The target was a cytochrome P450 protein from Botryosphaeriaceae.

Target sequence: MKFSLSFTPVTLALVHHVTAAAIKPRADGFKLYAYGHDLSEGLDVFLADGVAYAGKQAPSNASSVSNITLSTADSESGTWTVTTDSGDTFNWGIASSGSALETVGVANSSSSMNTTGFGLYGAWAYHLSDAGEIEMNYRAVSTGVDDLYVIKWAPSATVDDSALLINLRTASPVPITDKNKNRNRH

Starting nanobody binder, numbered sequentially along the chain: EVQVVESGGGLVQPGGSLRLSCAASGFTFSSSEYVIGWYRQAPGNQHERVAIITNNGLTRYPDSVKGRFTISRDNAKNTGYLQMNSLKSEDTAVYYCATLMFVGGKLSDGYWGQGTQVTVSS

A model of the two together, with the target as the first chain:
Amino acid sequence: MKFSLSFTPVTLALVHHVTAAAIKPRADGFKLYAYGHDLSEGLDVFLADGVAYAGKQAPSNASSVSNITLSTADSESGTWTVTTDSGDTFNWGIASSGSALETVGVANSSSSMNTTGFGLYGAWAYHLSDAGEIEMNYRAVSTGVDDLYVIKWAPSATVDDSALLINLRTASPVPITDKNKNRNRH
Amino acid sequence: EVQVVESGGGLVQPGGSLRLSCAASGFTFSSSEYVIGWYRQAPGNQHERVAIITNNGLTRYPDSVKGRFTISRDNAKNTGYLQMNSLKSEDTAVYYCATLMFVGGKLSDGYWGQGTQVTVSS
């Protein structure tokens, strides 16, 4: 899913009124899950060797794999702290290499990553660009293993066919269980 | 009906400061619902966004005002603010507050005020 806000002056008709849906952003610790039309279900977001993945299994050649919990370190700059299973902390980031698909993961002291501008609108993860555009340009690139994708970012919001359009949400996938089998669906 | 009203404009000398206010009525600013933007328009020019603050409090500014302008919000007072420091003659414009929200994953049409004139002249 792509959100594109043009950084241009906006002239709005005074007769239009919009009532907001009340969705509170989360400032506490949260997890991320990847959702997309081309994914079979929501997938856990985790780290392998500092790179963000979405999947049900770890990449076979990774030296380090960790579940993650994110938290807002500074809401005004939009800096997210990533805490690993070992308790180590890093900053969530998007690479700034000029690639059509940028690496998403954690910054270390020598990486060229953008670590500011991250926020939540309800359960939806966005990035506020330096130009003030609210963007949700995450992509999933197949590893060749079922239900295992590398998470990337598309700076121009255009994508080639090799990268699946996804969004990252704080809402976990909730499958229908035997205990929820009755007609009480929402 | 939802409305926003700007105030705090006026005549100021170069290097001076002004604080603009954006008072909302008919709805409540909450940190989870609305994005606030300040825009300006000088005669003969298109609107330029000079500040944005998200529902989470993230801010952005174009290079023309970065370091001089500061956007803020006070949800308890249902009011947004634009602090403008080190004003220059090229900051002369009508300033508008707009409130925008995501609806269905898209930033919707918002509410605009009538504008407040800022004139920077020696």

All structures and changes in binding were predicted, not measured.

## Mutant 1: L100->F

L100->F in the binder's CDR3 was expected to improve binding. Leucine had no stable contact with the target, and phenylalanine only grazed target Y121. However, the binder shifted and its I52 came to rest against target I134, so the larger ring may have helped indirectly. This mutant became the working design.

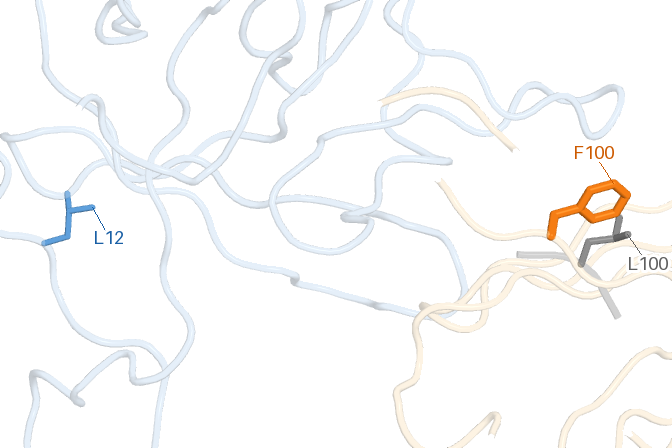
L100->F with target L12, showing the old side chain in gray, the new one in orange and the target in blue. Each close-up shows one of several predicted models, with close polar atoms joined by dashes; the discussion ignores those that don't recur across predictions.

## Mutant 2: F102->N

F102->N in CDR3 was predicted to be a strongly affinity-reducing change. Phenylalanine had packed against target Y121, I134 and M136, and its backbone had hydrogen-bonded to Y121. With asparagine, the binder could not be placed reliably. A small polar amide was probably a poor match for this hydrophobic patch, and F102 was retained.

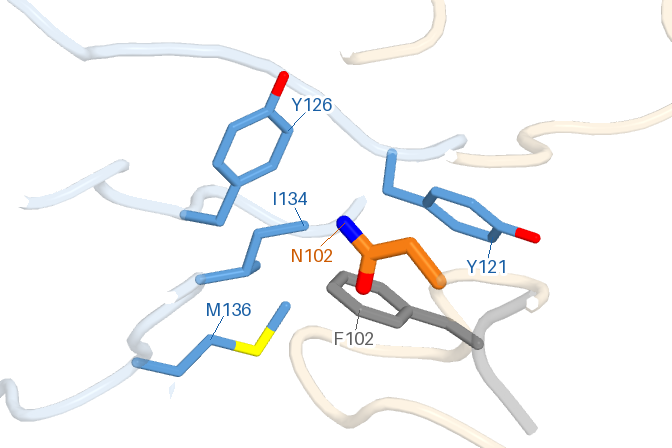
F102->N laid onto the earlier pose, with target Y121, Y126, I134 and M136.

## Mutant 3: I52->F

For I52->F in CDR2, the predicted call was much worse. Isoleucine had contacted target I134, and phenylalanine reached L128 as well, but the binder moved and its framework residue R49 lost a salt bridge to target E133. The ring may have been too bulky to fit without disturbing nearby contacts, and it was not kept.

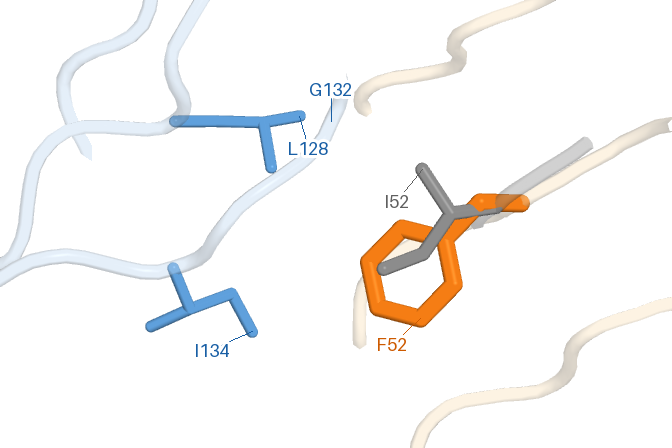
I52->F with target L128, G132 and I134.

## Mutant 4: Y34->F

Y34->F in CDR1 was expected to leave binding about as it was. Removing the hydroxyl ended a marginal contact with target Y121. As the pose shifted, binder T54 replaced binder I52 against target I134, an exchange that may have balanced out. The working design kept Y34.

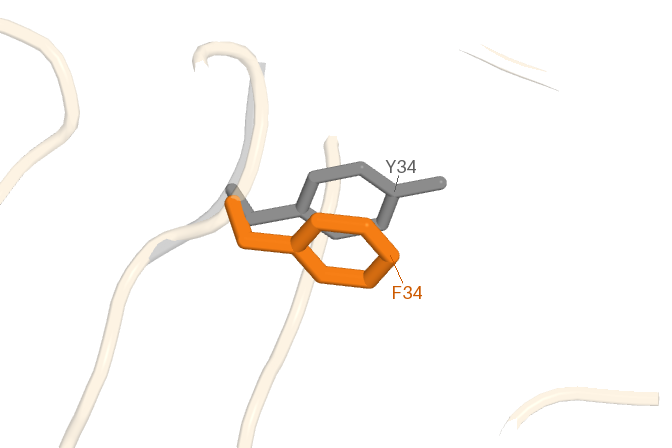
Y34->F with the old binder laid onto the new pose and no target residue close enough to draw.

## Mutant 5: E33->Q

In the modelled complex, E33->Q in CDR1 reduced affinity. Glutamate had hydrogen-bonded through its backbone to target Y121 and had also bonded to the backbone of target G122. Its neutral counterpart made neither bond and only brushed Y121, while the shifted pose separated binder I52 from target I134. These losses may have contributed, and the mutation was dropped.

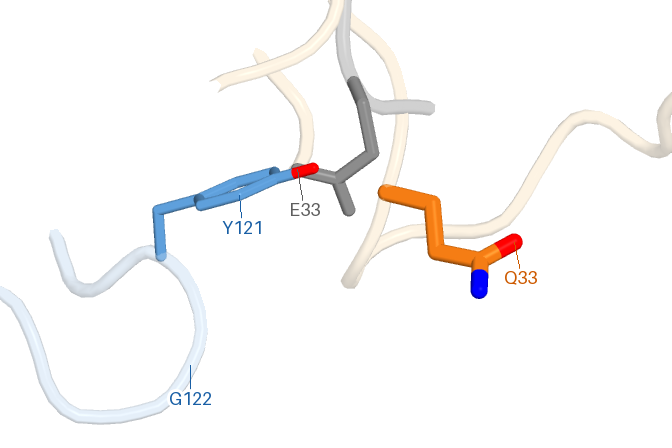
E33->Q with target Y121 and G122.

## Mutant 6: N55->Y

The computed call on N55->Y in CDR2 was much worse. Asparagine had hydrogen-bonded to the backbone of target L120 while lying against Y121. The tyrosine mutant gave no dependable pose and was set aside. A site this close to the target's main chain probably suited a short amide better than a large ring.

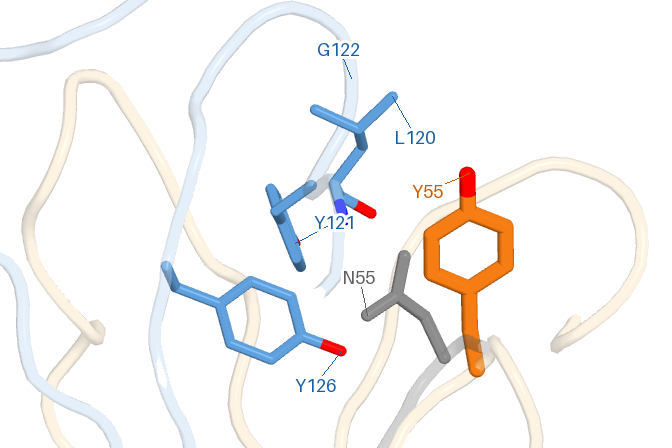
N55->Y laid onto the earlier pose, with target L120, Y121, G122 and Y126.

## Mutant 7: V35->I

V35->I in CDR1 was expected to strengthen binding. Valine had reached only target I134, whereas isoleucine, one carbon larger, spanned I134 and Y121. The binder shifted and its T54 left target L128, but the added hydrophobic packing apparently outweighed that loss. The mutation joined L100->F in the working design.

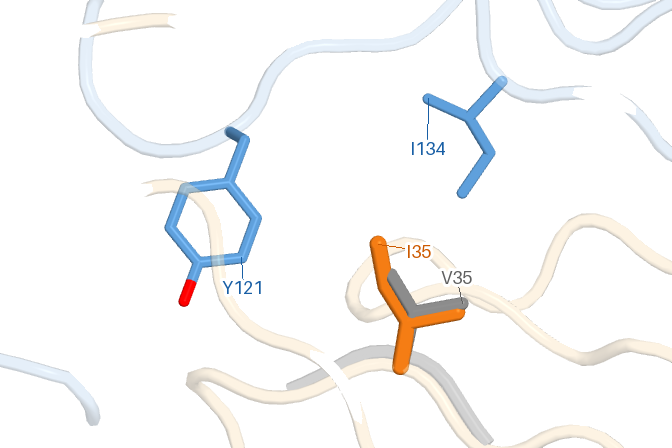
V35->I with target Y121 and I134, the old binder laid onto the new pose.

## Mutant 8: E33->R

E33->R was a predicted affinity-reducing change and was not kept. Arginine preserved the backbone hydrogen bond to target Y121, so the contacts did not explain the decline. Both glutamine and arginine removed a negative charge, which suggested that the charge mattered, although E33 showed no salt bridge to the target.

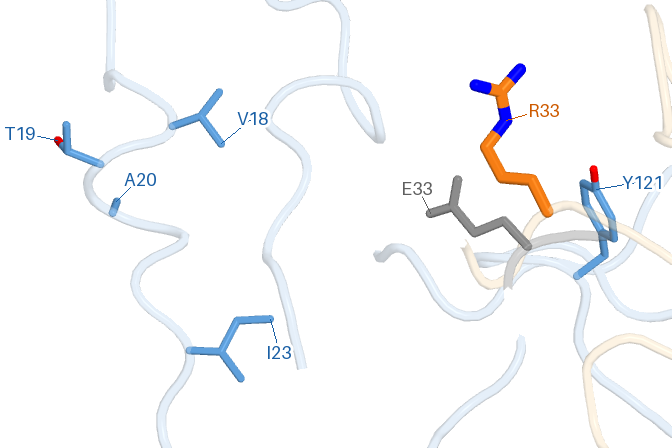
E33->R with target V18, T19, A20, I23 and Y121.

## Mutant 9: S30->F

For S30->F in CDR1, the prediction was essentially no difference. Neither residue made a lasting contact with the target, so the ring presumably had nothing to pack against. Elsewhere, binder T54 and R60 gained contacts with target L128 and S129, respectively, without evident benefit. S30 stayed.

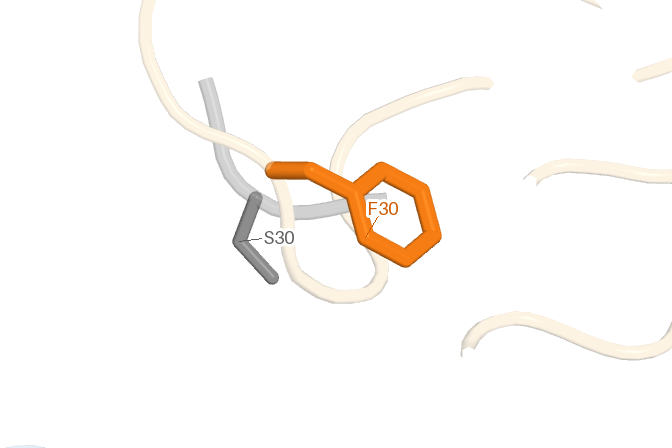
S30->F with the old binder laid onto the new pose and no target residue within drawing range.

## Mutant 10: G105->A

G105->A in CDR3 was expected to have little effect on binding. Glycine had skimmed target W124 and M136, and alanine settled against W124 in a shifted pose that also brought binder R60 against target S129. The added methyl group appeared to be tolerated, but it was not carried forward.

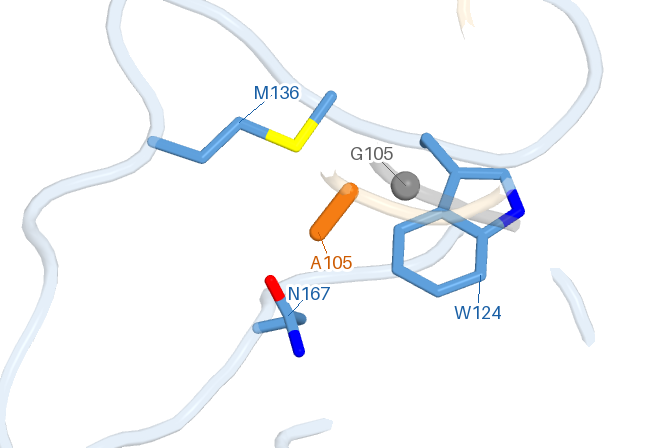
G105->A with target W124, M136 and N167, the old binder laid onto the new pose.

## Mutant 11: N55->M

In the computed complex, N55->M sharply reduced affinity. Methionine lay against target Y121 and Y126, but the hydrogen bond to the L120 backbone disappeared and the binder moved. Together with the tyrosine result, this suggested that a larger, more hydrophobic side chain could not replace the compact amide. N55 was retained.

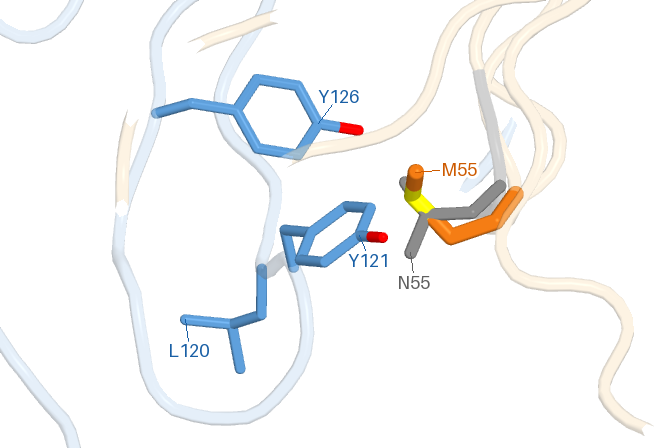
N55->M with target L120, Y121 and Y126.

## Mutant 12: I52->V

The predicted call on I52->V was no appreciable difference. Isoleucine rested against target L128 in this comparison, while the shorter valine only grazed L128 and G132. Binder T54 regained contact with L128, perhaps compensating. The position thus seemed to tolerate trimming better than enlargement, and I52 stayed.

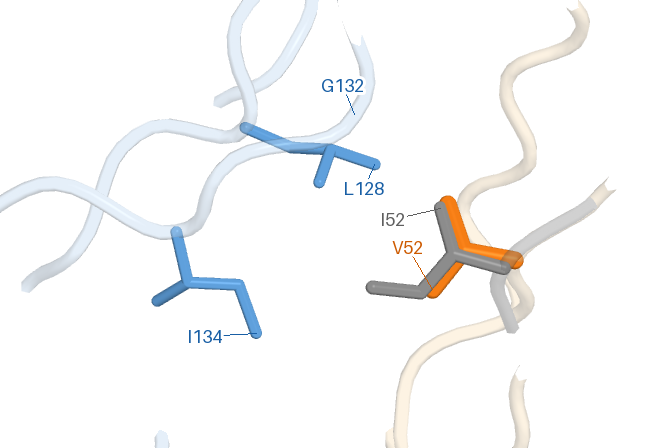
I52->V with target L128, G132 and I134.

## Mutant 13: N56->R

N56->R in CDR2 was expected to weaken binding. Asparagine had hydrogen-bonded to both the backbone of target L120 and target Y126, whereas arginine merely lay against L120. Binder N55 picked up a bond to Y126 and binder T54 met target L128, but these gains apparently fell short. Arginine was probably too long to reproduce the bridge and was discarded.

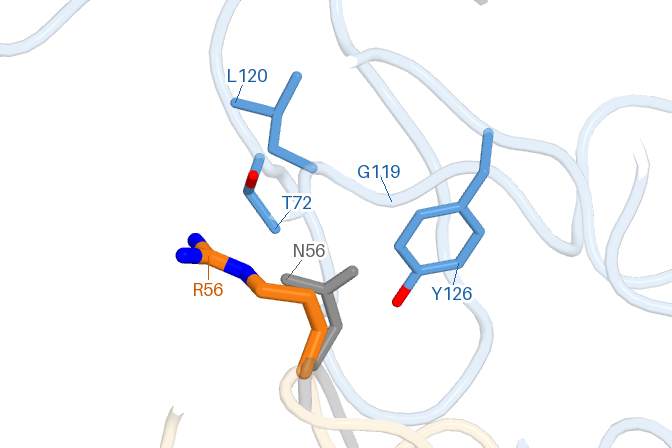
N56->R with target T72, G119, L120 and Y126, the old binder laid onto the new pose.

## Mutant 14: F102->I

F102->I was predicted to be an affinity-enhancing change. Phenylalanine had contacted target Y121, I134 and M136. Isoleucine kept Y121 and M136, gave up I134 and added W124 and Y126. Given the result with asparagine, the patch seemed to need a hydrophobic residue, with a branched chain fitting among the aromatic rings better than another ring did. The mutation entered the working design.

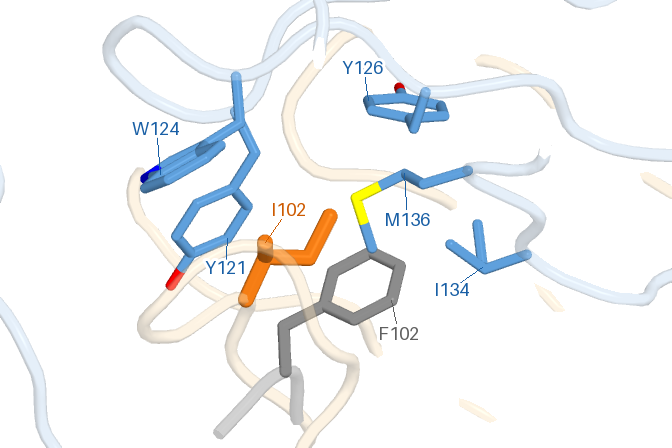
F102->I with target Y121, W124, Y126, I134 and M136.

## Mutant 15: S108->D

For S108->D in CDR3, the computed call was about the same. Neither serine nor aspartate engaged the target consistently, so the new negative charge probably had no partner to attract or repel. The working design kept S108.

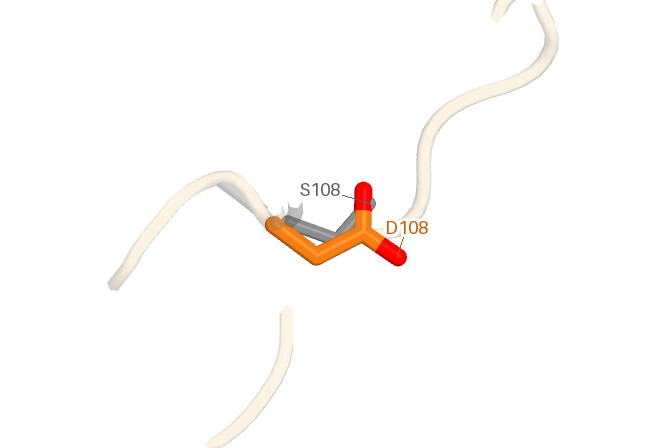
S108->D with the old binder laid onto the new pose and no target residue near enough to show.

## Mutant 16: Y34->F

Y34->F, now in a binder carrying I35 and I102, was expected to leave binding much as it was. Both rings made only glancing contact with target Y121. The hydroxyl therefore appeared dispensable in both backgrounds, and the mutation was not adopted.

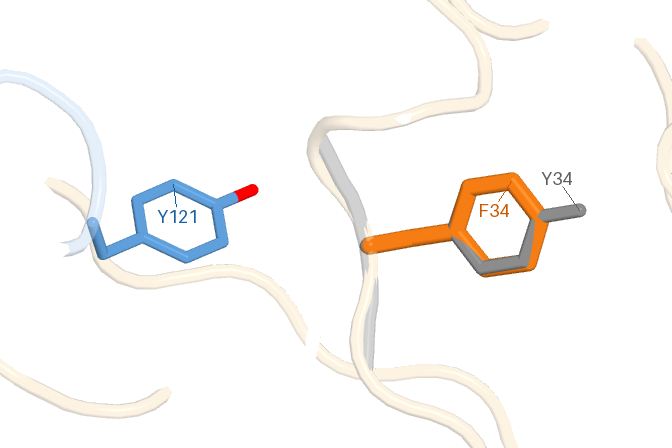
Y34->F with target Y121, the old binder laid onto the new pose.

## Mutant 17: L58->G

L58->G in CDR2 was modelled as a large loss of affinity. Leucine had covered target S77, G78, G117 and L128, linking separate stretches of the target chain. Without that side chain, no reliable pose emerged. Lost packing was a likely cause, perhaps compounded by glycine's flexibility, and L58 was retained.

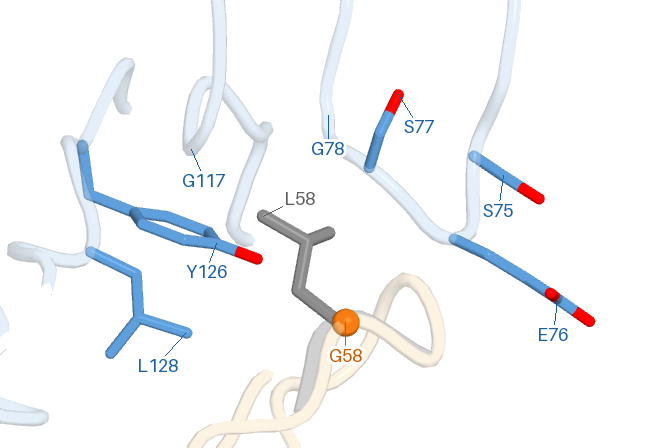
L58->G laid onto the earlier pose, with target S75, E76, S77, G78, G117, Y126 and L128.

## Mutant 18: G105->A

For G105->A, now alongside I102, the predicted call was no real difference. Glycine had lightly touched target W124, M136 and N167, and alanine packed against M136. The binder shifted, so that its L58 and T59 formed main-chain hydrogen bonds with target S75 and E76, respectively, and its T54 met target L128. In exchange, binder I35 lost target Y121 and I134, and binder I102 lost target W124. Gains and losses apparently cancelled, and G105 stayed.

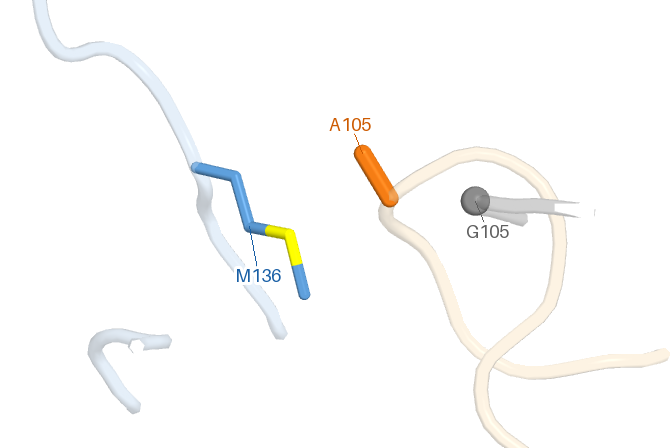
G105->A with target M136, the old binder laid onto the new pose.

## Final design and interface preferences

The best design combined V35->I, L100->F and F102->I. Its predicted binding was far better than that of the starting nanobody, and its interface was modelled with confidence.

Final sequence: EVQVVESGGGLVQPGGSLRLSCAASGFTFSSSEYIIGWYRQAPGNQHERVAIITNNGLTRYPDSVKGRFTISRDNAKNTGYLQMNSLKSEDTAVYYCATFMIVGGKLSDGYWGQGTQVTVSS

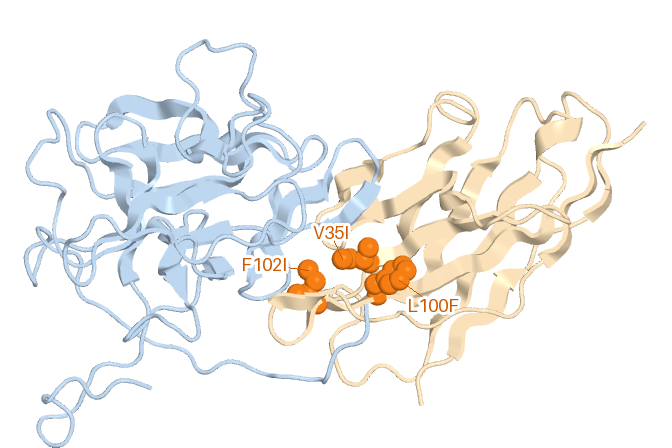
The final complex, with the target in pale blue, the binder in pale orange and the side chains that differ from the start as orange spheres.

The predictions favored branched hydrophobic side chains against the target patch of Y121, W124, Y126, I134 and M136. Isoleucine was the best residue tried at binder positions 35 and 102, and binder M101 and L107 also packed on this patch. Phenylalanine was preferred to leucine at position 100, despite little direct contact.

In CDR2, the predictions favored short amides at 55 and 56 for hydrogen bonding to the target L120 backbone, leucine at 58, and isoleucine or valine at 52. In CDR1, glutamate was preferred at 33. Binder T54 hydrogen-bonded to target Y126, and binder R49 and R60 formed salt bridges with target E133 and D130, respectively, although these positions were never mutated.

The changes tried at binder positions 30, 34, 105 and 108 made little predicted difference. The predictions argued against a small polar residue at 102, an aromatic ring at 52, larger replacements for N55 or N56, removal of the L58 side chain, and neutralizing or reversing the charge at 33.